The site on this scabin-related ADP-ribosyltransferase from Morganellaceae posed a mixed chemical problem. The aromatic rings of the target's Phe64 and Phe68 lay among the acidic Glu63 and Glu67, while another part of the surface presented Arg14, Arg31 and several polar loop residues. A binder had to cover nonpolar surface while finding partners for charges of both signs. All structures and binding effects described here are model predictions, and experiments might show something different.

Target sequence: MAGGKGNKGEITYRGDTRGPDEIFNEGFKPRGTSTDLYKHTLDNQNPPSNFVSTSSSQGVAAEFGSEFYTSNGYVYAIKDRKGIGIDVNAALGRSSPHASEVEIAFPGGIKSDNILGVSPINEKGDFVGHTILNPKYYGN

Starting minibinder, 63 residues in three helices: MENLTFEEYKEEIKELLKEAKELLTPEEYEKFLEKFRKTVREYKDSHYISEGMMKKLKKLMKL

Folding the sequences together gives this model.
């Protein structure tokens, strides 16, 4: 029986300009309530979805974290301890619009205790300084 | 019609930013960038460059 909801223990990445003072405490919250995964992949604002996605690619995360090289930002490392993330390509199969990319969609968002840490990036998308570990991940 | 890959959409975004910088005055370019970043923030929850995101980004060049 294929019961895979996600890749338990796999590390994936999410870029954001919001820093760890906010994200380590609040996690990543979804913008809406839609559970339509297919529509999420095509346009996650019409309607706003209940998913928050990550990428297996640090490079993709850095693109979003630097807002396509227009800002400094952050790349967060996510470890899906309970396997709640959904591998979009596996879930949508041939209907997946982004088959060449690896997206893991988290229903309900990403809780603080699944966030391993963060690496700052500059406007060029380069990792700078030190990786900052999330006390809420390691303090469990 | 096949969906573009992340790298193909990324190249479209690079061309959009290049065109904006070349065609707009510095003041117009800064206003364009404000809207560009807002759009990226709205759409990052998919962590793909989606069709919806590209459609909105391309509309930003209409003056």
């Amino acid at each position: 029986m294929a019961g895979g909801k996600g890749n338990k223990g796999e590390i994936t990445y999410r870029g954001d300009t919001r820093g760890p003072d906010e994200i380590f405490n609040e996690g990543f919250k979804p913008r809406g309530t839609s559970t339509d995964l297919y529509k999420h992949t095509l346009d996650n604002q019409n309607p706003p979805s209940n998913f928050v996605s990550t990428s297996s690619s640090q490079g993709v995360a850095a693109e979003f974290g630097s807002e396509f090289y227009t800002s400094n930002g952050y790349v967060y490392a996510i470890k899906d301890r309970k396997g709640i993330g959904i591998d979009v390509n596996a879930a949508l199969g041939r209907s997946s619009p982004h088959a060449s990319e690896v997206e893991i969609a988290f229903p309900g968002g990403i809780k603080s205790d699944n966030i391993l840490g963060v690496s700052p990036i500059n406007e060029k998308g380069d990792f700078v300084g030190h990786t900052i570990l999330n006390p809420k991940y390691y303090g469990n | 019609m096949e969906n573009l890959t992340f790298e193909e959409y990324k190249e479209e975004i690079k061309e959009l930013l290049k065109e904006a910088k070349e065609l707009l005055t510095p003041e117009e370019y800064e206003k364009f960038l404000e809207k560009f970043r807002k759009t990226v923030r709205e759409y990052k929850d998919s962590h793909y460059i989606s069709e919806g995101m590209m459609k909105k980004l391309k509309k930003l060049m209409k003056l």

The first variant, Phe6Asn + Tyr48Met + Ser50Lys, greatly reduced predicted binding relative to the starting design. The binder's Phe6, in helix 1, had rested against the target's Val60, Glu63 and Phe64. In the loop after helix 2, its Tyr48 had touched the target's His98 and Glu101, and its Ser50 had hydrogen-bonded to the backbone of the target's Leu42. The variant could not be placed reliably, so its new contacts and the share of each substitution were unknown.

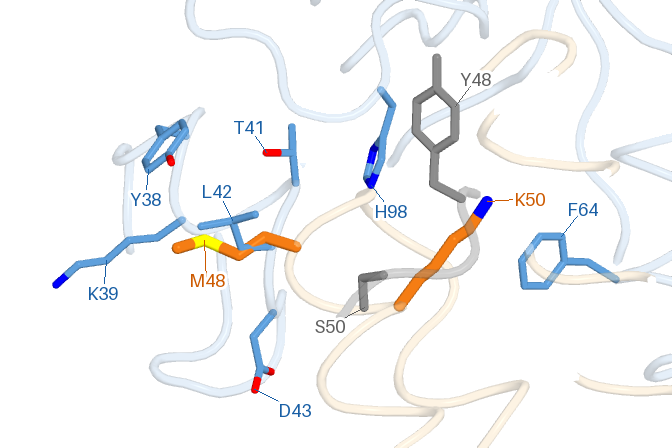
Tyr48Met and Ser50Lys, laid onto the earlier pose near the target's Leu42, Asp43 and His98, with old side chains gray, new ones orange and target residues blue. Each close-up shows one of several predicted models, with close polar atoms joined by dashes; only those that persist from model to model count as bonds in the text.

Predicted binding was reduced by Arg37His + Arg41Asn + Ser46Ile, all in helix 2. Both binder arginines had contacted the target's Glu67, Arg41 through a salt bridge, and Arg37 had also hydrogen-bonded to the target's Thr70. The binder's Ser46 had sat against the target's His40 and Asn44. No dependable pose emerged. Removing positive charge beside a glutamate was a plausible cost, as was putting a branched hydrocarbon in a polar spot.

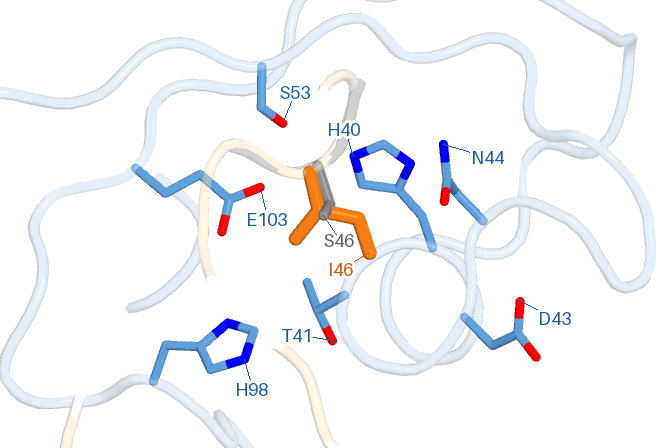
Ser46Ile beside the target's His40, Asp43 and Asn44.

Glu42Ala on its own also reduced predicted binding. This helix 2 glutamate had lain against the target's Gln45 and hydrogen-bonded to it through its own backbone. Alanine could in principle keep that bond, so the side chain itself may have mattered, although the variant's placement was too uncertain to tell.

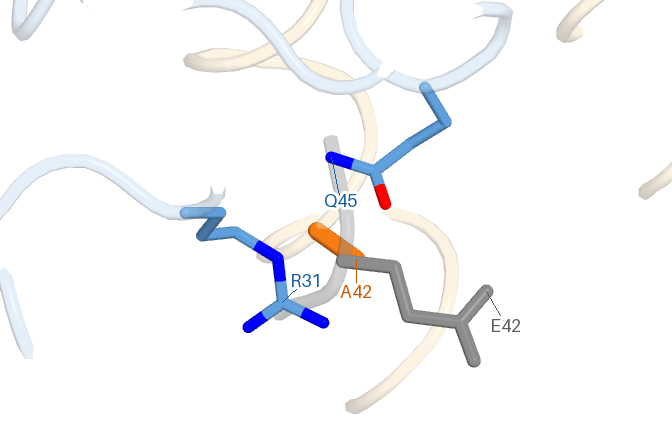
Glu42Ala, laid onto the earlier pose near the target's Arg31 and Gln45.

With Tyr48Asp, predicted binding was sharply reduced. The substitution replaced the loop's aromatic ring, which had met the target's His98 and Glu101, with a short carboxylate, and no trustworthy complex resulted. In this sequence background, the lost surface or the added charge near the target's glutamate may have been poorly tolerated.

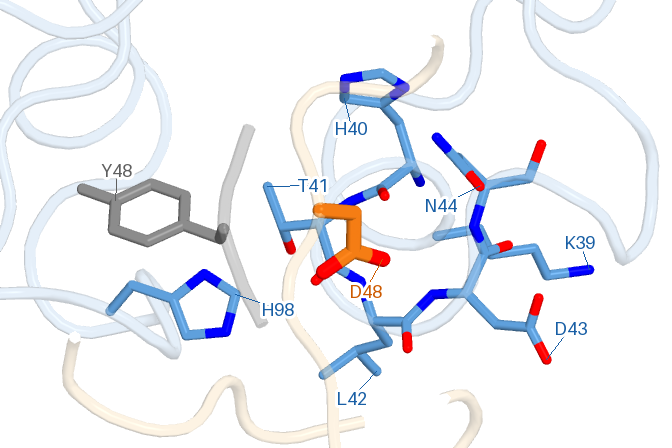
Tyr48Asp, laid onto the earlier pose near the target's Leu42, Asp43 and His98.

Phe6Tyr improved predicted binding. The ring stayed against the target's Val60 and Glu63, no longer touched its Phe64, and gained a hydrogen bond to Glu63. Elsewhere, the binder's Tyr43 lost a backbone hydrogen bond to the target's Asn44. Tyrosine probably suited this patch because it could both cover a valine and donate to a carboxylate. This variant became the running best.

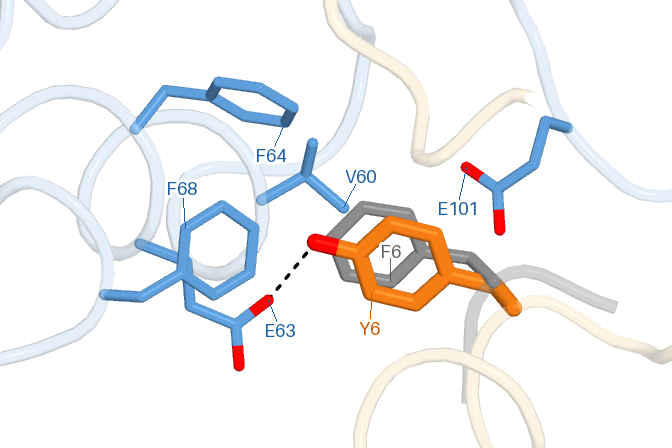
Phe6Tyr among the target's Val60, Glu63 and Phe64.

Added to that design, Tyr48Asp + Gly52Ala improved predicted binding. The binder's Asp48 hydrogen-bonded to the target's His98, though it sat near the like charge of the target's Glu103. At position 52 in helix 3, a backbone hydrogen bond to the target's Leu42 gave way to contact between the alanine and the target's Asp43. The backbones of the binder's Leu4 and Tyr6 also gained hydrogen bonds to the target's His98, while a few contacts of binder residues 44, 46 and 50 lapsed.

The same aspartate had been costly earlier, so its effect apparently depended on Tyr6, Ala52 or both in the binder. Both new substitutions were carried forward.

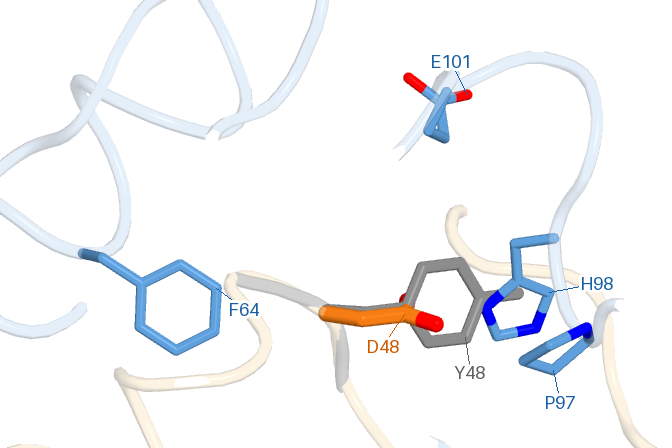
Tyr48Asp near the target's Pro97, His98 and Glu101.

Lys10Tyr reduced predicted binding by a wide margin. The helix 1 lysine had formed a salt bridge with the target's Glu63. Tyrosine still touched that residue and reached the target's Phe68 and Tyr69, but the charge pair was gone, as were the bonds from the binder's Leu4 and Tyr6 to the target's His98. The added aromatic contact seemed a poor exchange for these polar interactions.

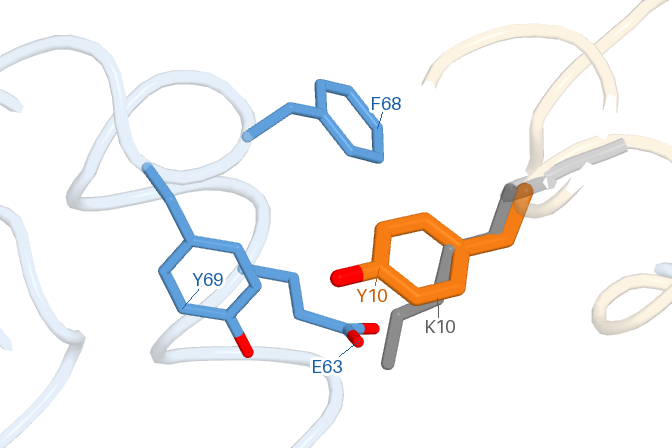
Lys10Tyr beside the target's Glu63, Phe68 and Tyr69.

Phe36Met + Tyr43His left predicted binding much reduced. In helix 2, the binder's Phe36 had leaned on the target's Phe68, and its Tyr43 had hydrogen-bonded to the target's Asp43 and lain against Gln45 in the same loop. Both replacements offered less aromatic surface, but with the pose unresolved, neither could be singled out.

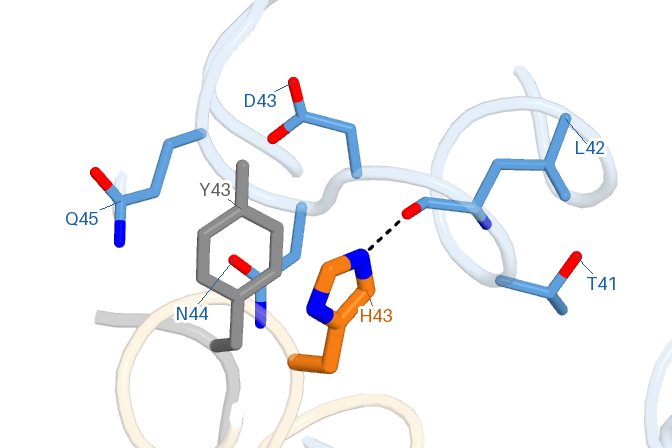
Tyr43His beside the target's Asp43, Asn44 and Gln45.

After Leu17Met, predicted binding was essentially unchanged. The helix 1 leucine had touched the target's Thr70, which methionine only grazed. The binder's Phe36 picked up contact with that threonine, and its Lys44 came near the like charge of the target's Arg31. These shifts appeared minor, and leucine was retained.

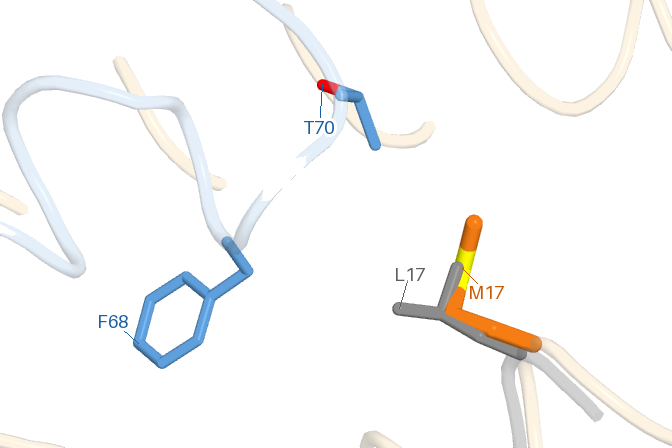
Leu17Met near the target's Phe68 and Thr70.

Predicted binding was heavily reduced for Phe36Ala + Met53Leu. The binder's Phe36 and its helix 3 residue Met53 had both met the target's Phe68, with Met53 also reaching the target's Phe64. The new arrangement was uncertain. Removing a ring and introducing a branched side chain may have spoiled the nonpolar cover over these phenylalanines. Both variants lacking the binder's Phe36 had fared badly, though each carried another substitution.

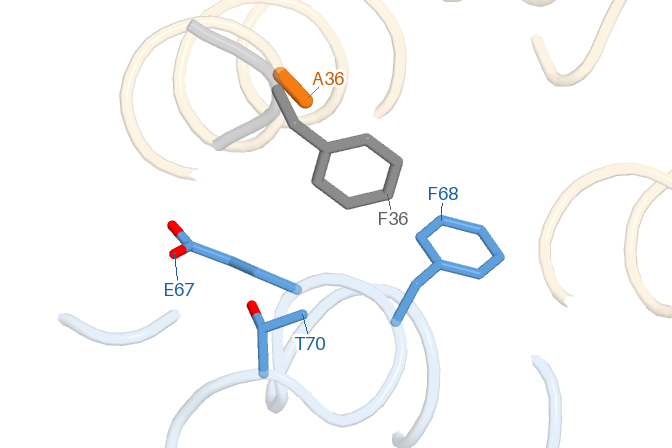
Phe36Ala, laid onto the earlier pose near the target's Glu67, Phe68 and Thr70.

Tyr6Leu + Arg37Glu caused a large reduction in predicted binding. Leucine lacked the hydroxyl with which the binder's Tyr6 could bond to the target's Glu63. Glutamate replaced an arginine that had hydrogen-bonded to the target's Thr70, and put negative charge where the target's Glu67 had been a neighbour. Either change could have contributed, and no reliable pose was available to distinguish them.

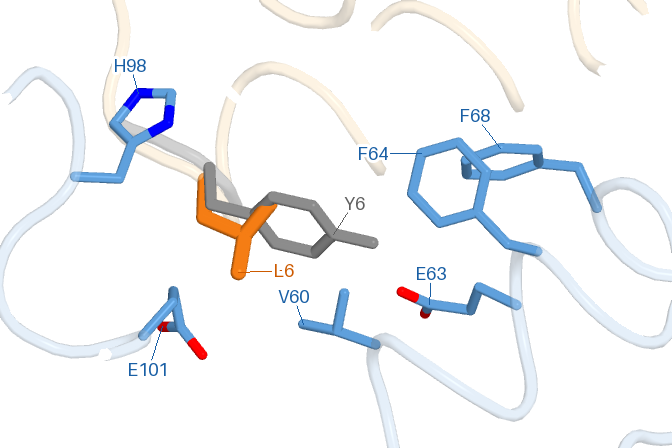
Tyr6Leu, laid onto the earlier pose among the target's Val60, Glu63, His98 and Glu101.

The single substitution Lys44Trp strongly reduced predicted binding. Late in helix 2, the lysine had made a backbone hydrogen bond to the target's Arg14, formed a salt bridge with its Asp16 and touched its Phe64, while lying near the like charge of its Arg18. The tryptophan variant had no well-defined placement. A rigid indole may have been too bulky for this spot.

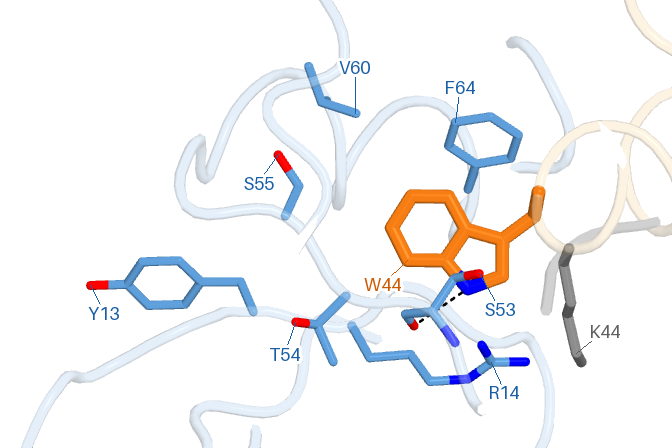
Lys44Trp near the target's Arg14, Ser53 and Phe64.

Lys44Ser + His47Met + Lys55Arg improved predicted binding and became the running best. The binder's Ser44 kept the backbone bond to the target's Arg14 and the contact with its Phe64, and added a side-chain hydrogen bond to Arg14. The salt bridge to the target's Asp16 disappeared, but so did the likely repulsion from its Arg18. In the binder's loop, Met47 gave up histidine's hydrogen bonds to the target's Arg14 and Gly15 and nestled against its Arg14, Thr54, Ala61 and Phe64. Position 55 in helix 3 had no persistent target contact before or after.

Among other gains, the binder's Arg37 formed a salt bridge with the target's Glu67, and its Ile49 reached the target's Phe64. No substitution could be credited alone, but serine's acceptability suggested that tryptophan's problem had been size more than lost charge.

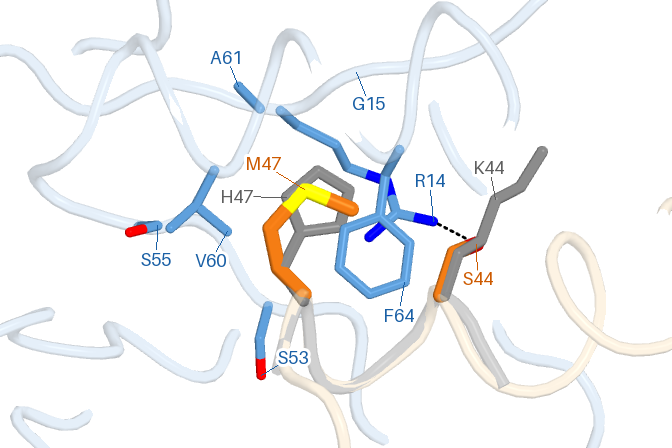
His47Met and Lys44Ser near the target's Arg14, Ala61 and Phe64.

A steep reduction in predicted binding followed Tyr6Asp + Arg37Phe + Asp45Phe. The binder's Asp45, in helix 2, had formed salt bridges with the target's Arg14 and Arg31 and backbone hydrogen bonds with its Ser53. Phenylalanine could not pair with those charges or, at binder position 37, with the target's Glu67. Aspartate at position 6 put an acid where tyrosine had bonded to the target's Glu63. The pose was undetermined, and any of these mismatches might have been responsible.

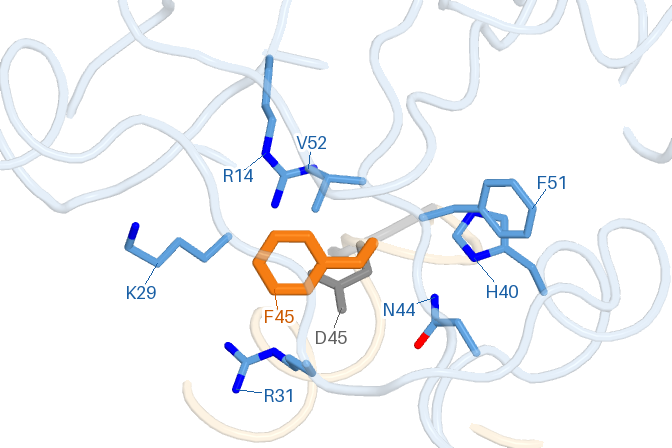
Asp45Phe, laid onto the earlier pose near the target's Arg14, Arg31 and His40.

Lys38Glu + Thr39Ile + Lys62Asn left predicted binding about the same. These binder positions, two in helix 2 and one near the C-terminus, had no lasting contact with the target in either design, which probably explained why even a charge reversal was tolerated. The running best stayed as it was.

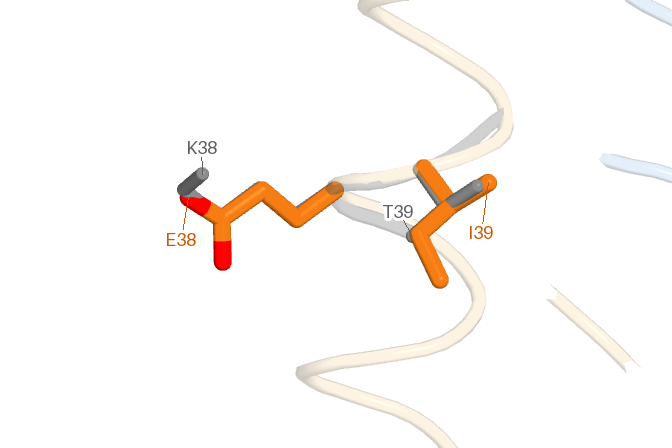
Lys38Glu and Thr39Ile, with no target residue close enough to be drawn.

Predicted binding was reduced by Ile49Ala. The isoleucine in the binder's loop had fitted against the target's Phe64 and Phe68, whereas alanine only brushed its Phe64 and His98. The binder's Tyr9 also lost contact with that histidine. A methyl group was probably too small to cover the two rings.

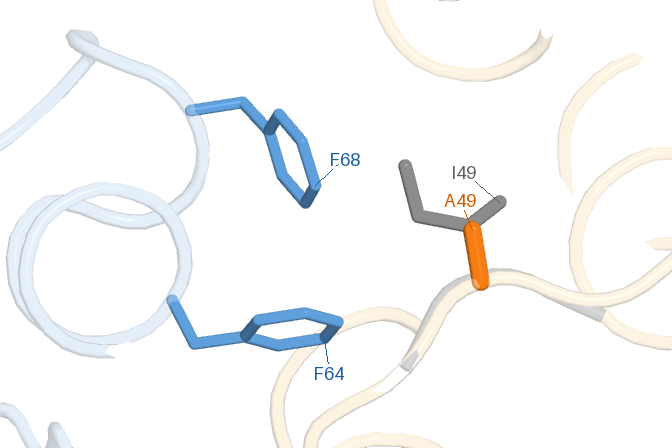
Ile49Ala beside the target's Phe64 and Phe68.

Glu12Met + Thr39Ile made no appreciable difference to predicted binding and was not adopted. Neither binder position, in helices 1 and 2 respectively, engaged the target consistently before or after, so the added hydrophobic surface apparently found no partner there.

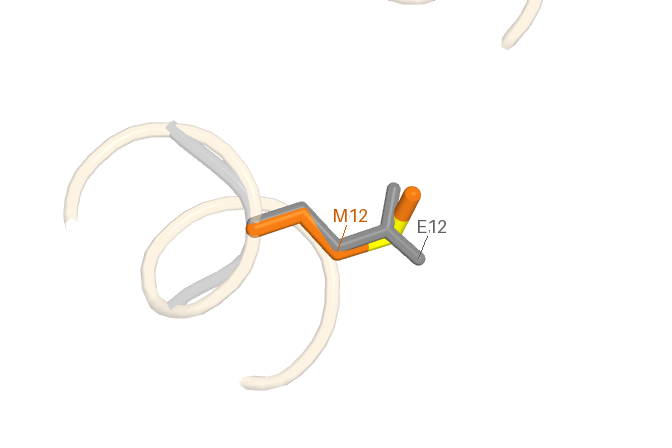
Glu12Met, with no target residue near enough to be shown.

For Asn3Gly + Leu17Lys + Glu51Ala, predicted binding was roughly unchanged. The binder's Lys17 traded contact with the target's Thr70 for a hydrogen bond to the backbone of its Phe68. Glycine lost the N-terminal asparagine's faint contact with the target's Pro97 and His98, and position 51 in helix 3 remained unengaged. The binder's Phe36 reached the target's Thr70, while its Arg37 lost the salt bridge to the target's Glu67 and its Tyr43 the hydrogen bond to the target's Asp43. Gains and losses may have offset each other, and the variant was not kept.

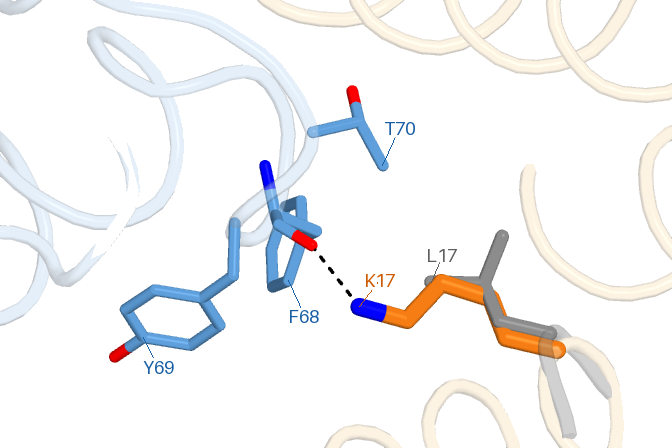
Leu17Lys near the target's Phe68, Tyr69 and Thr70.

Lys18Glu + Glu28Lys had little effect on predicted binding. These charge reversals in helices 1 and 2 involved no sustained target contact in either form, consistent with positions outside the interface. Neither was carried forward.

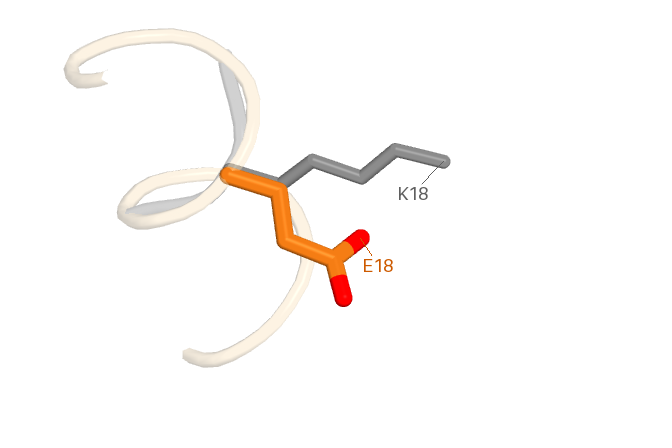
Lys18Glu, with no target residue within drawing range.

The best design overall carried Phe6Tyr + Lys44Ser + His47Met + Tyr48Asp + Gly52Ala + Lys55Arg. Its predicted binding was greatly improved over the start, and its interface was modelled with confidence.

Final sequence: MENLTYEEYKEEIKELLKEAKELLTPEEYEKFLEKFRKTVREYSDSMDISEAMMRKLKKLMKL

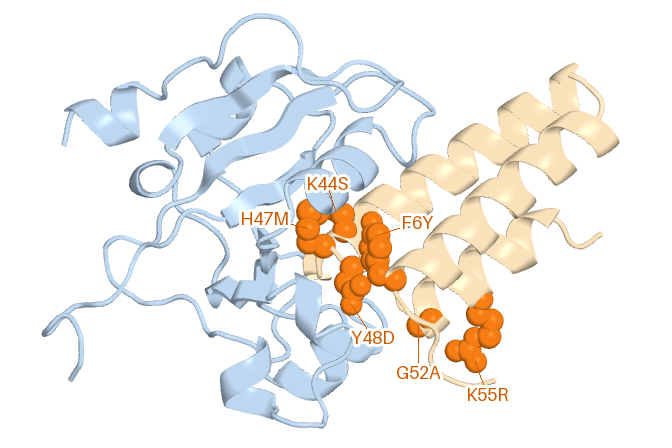
The whole final complex, with the target pale blue, the binder pale orange and side chains that differ from the start as orange spheres.

The predictions favored substantial nonpolar side chains over the target's Phe64 and Phe68, supplied by the binder's Ile13, Phe36, Val40, Met47, Ile49 and Met53. Around these they favored matched polar partners: the binder's Tyr6 and Lys10 for the target's Glu63, its Arg37 and Arg41 for the target's Glu67, and its Asp45 and small Ser44 for the target's Arg14, with Asp45 also meeting Arg31. The binder's Glu42 and Tyr43 lined the target's loop from Asp43 to Gln45. Single substitutions supported binder positions 6, 10, 42, 44 and 49, while the other assignments rested on contacts or combined changes.

The predictions disfavored a bulky ring at binder position 44, tyrosine in place of Lys10, and trimming Glu42 or Ile49 to alanine. Aspartate at position 48, facing the target's His98, was favored only in the company of the binder's Tyr6 and Ala52. Binder position 17 tolerated different side chains, and variants that changed only positions away from the target offered no predicted gain.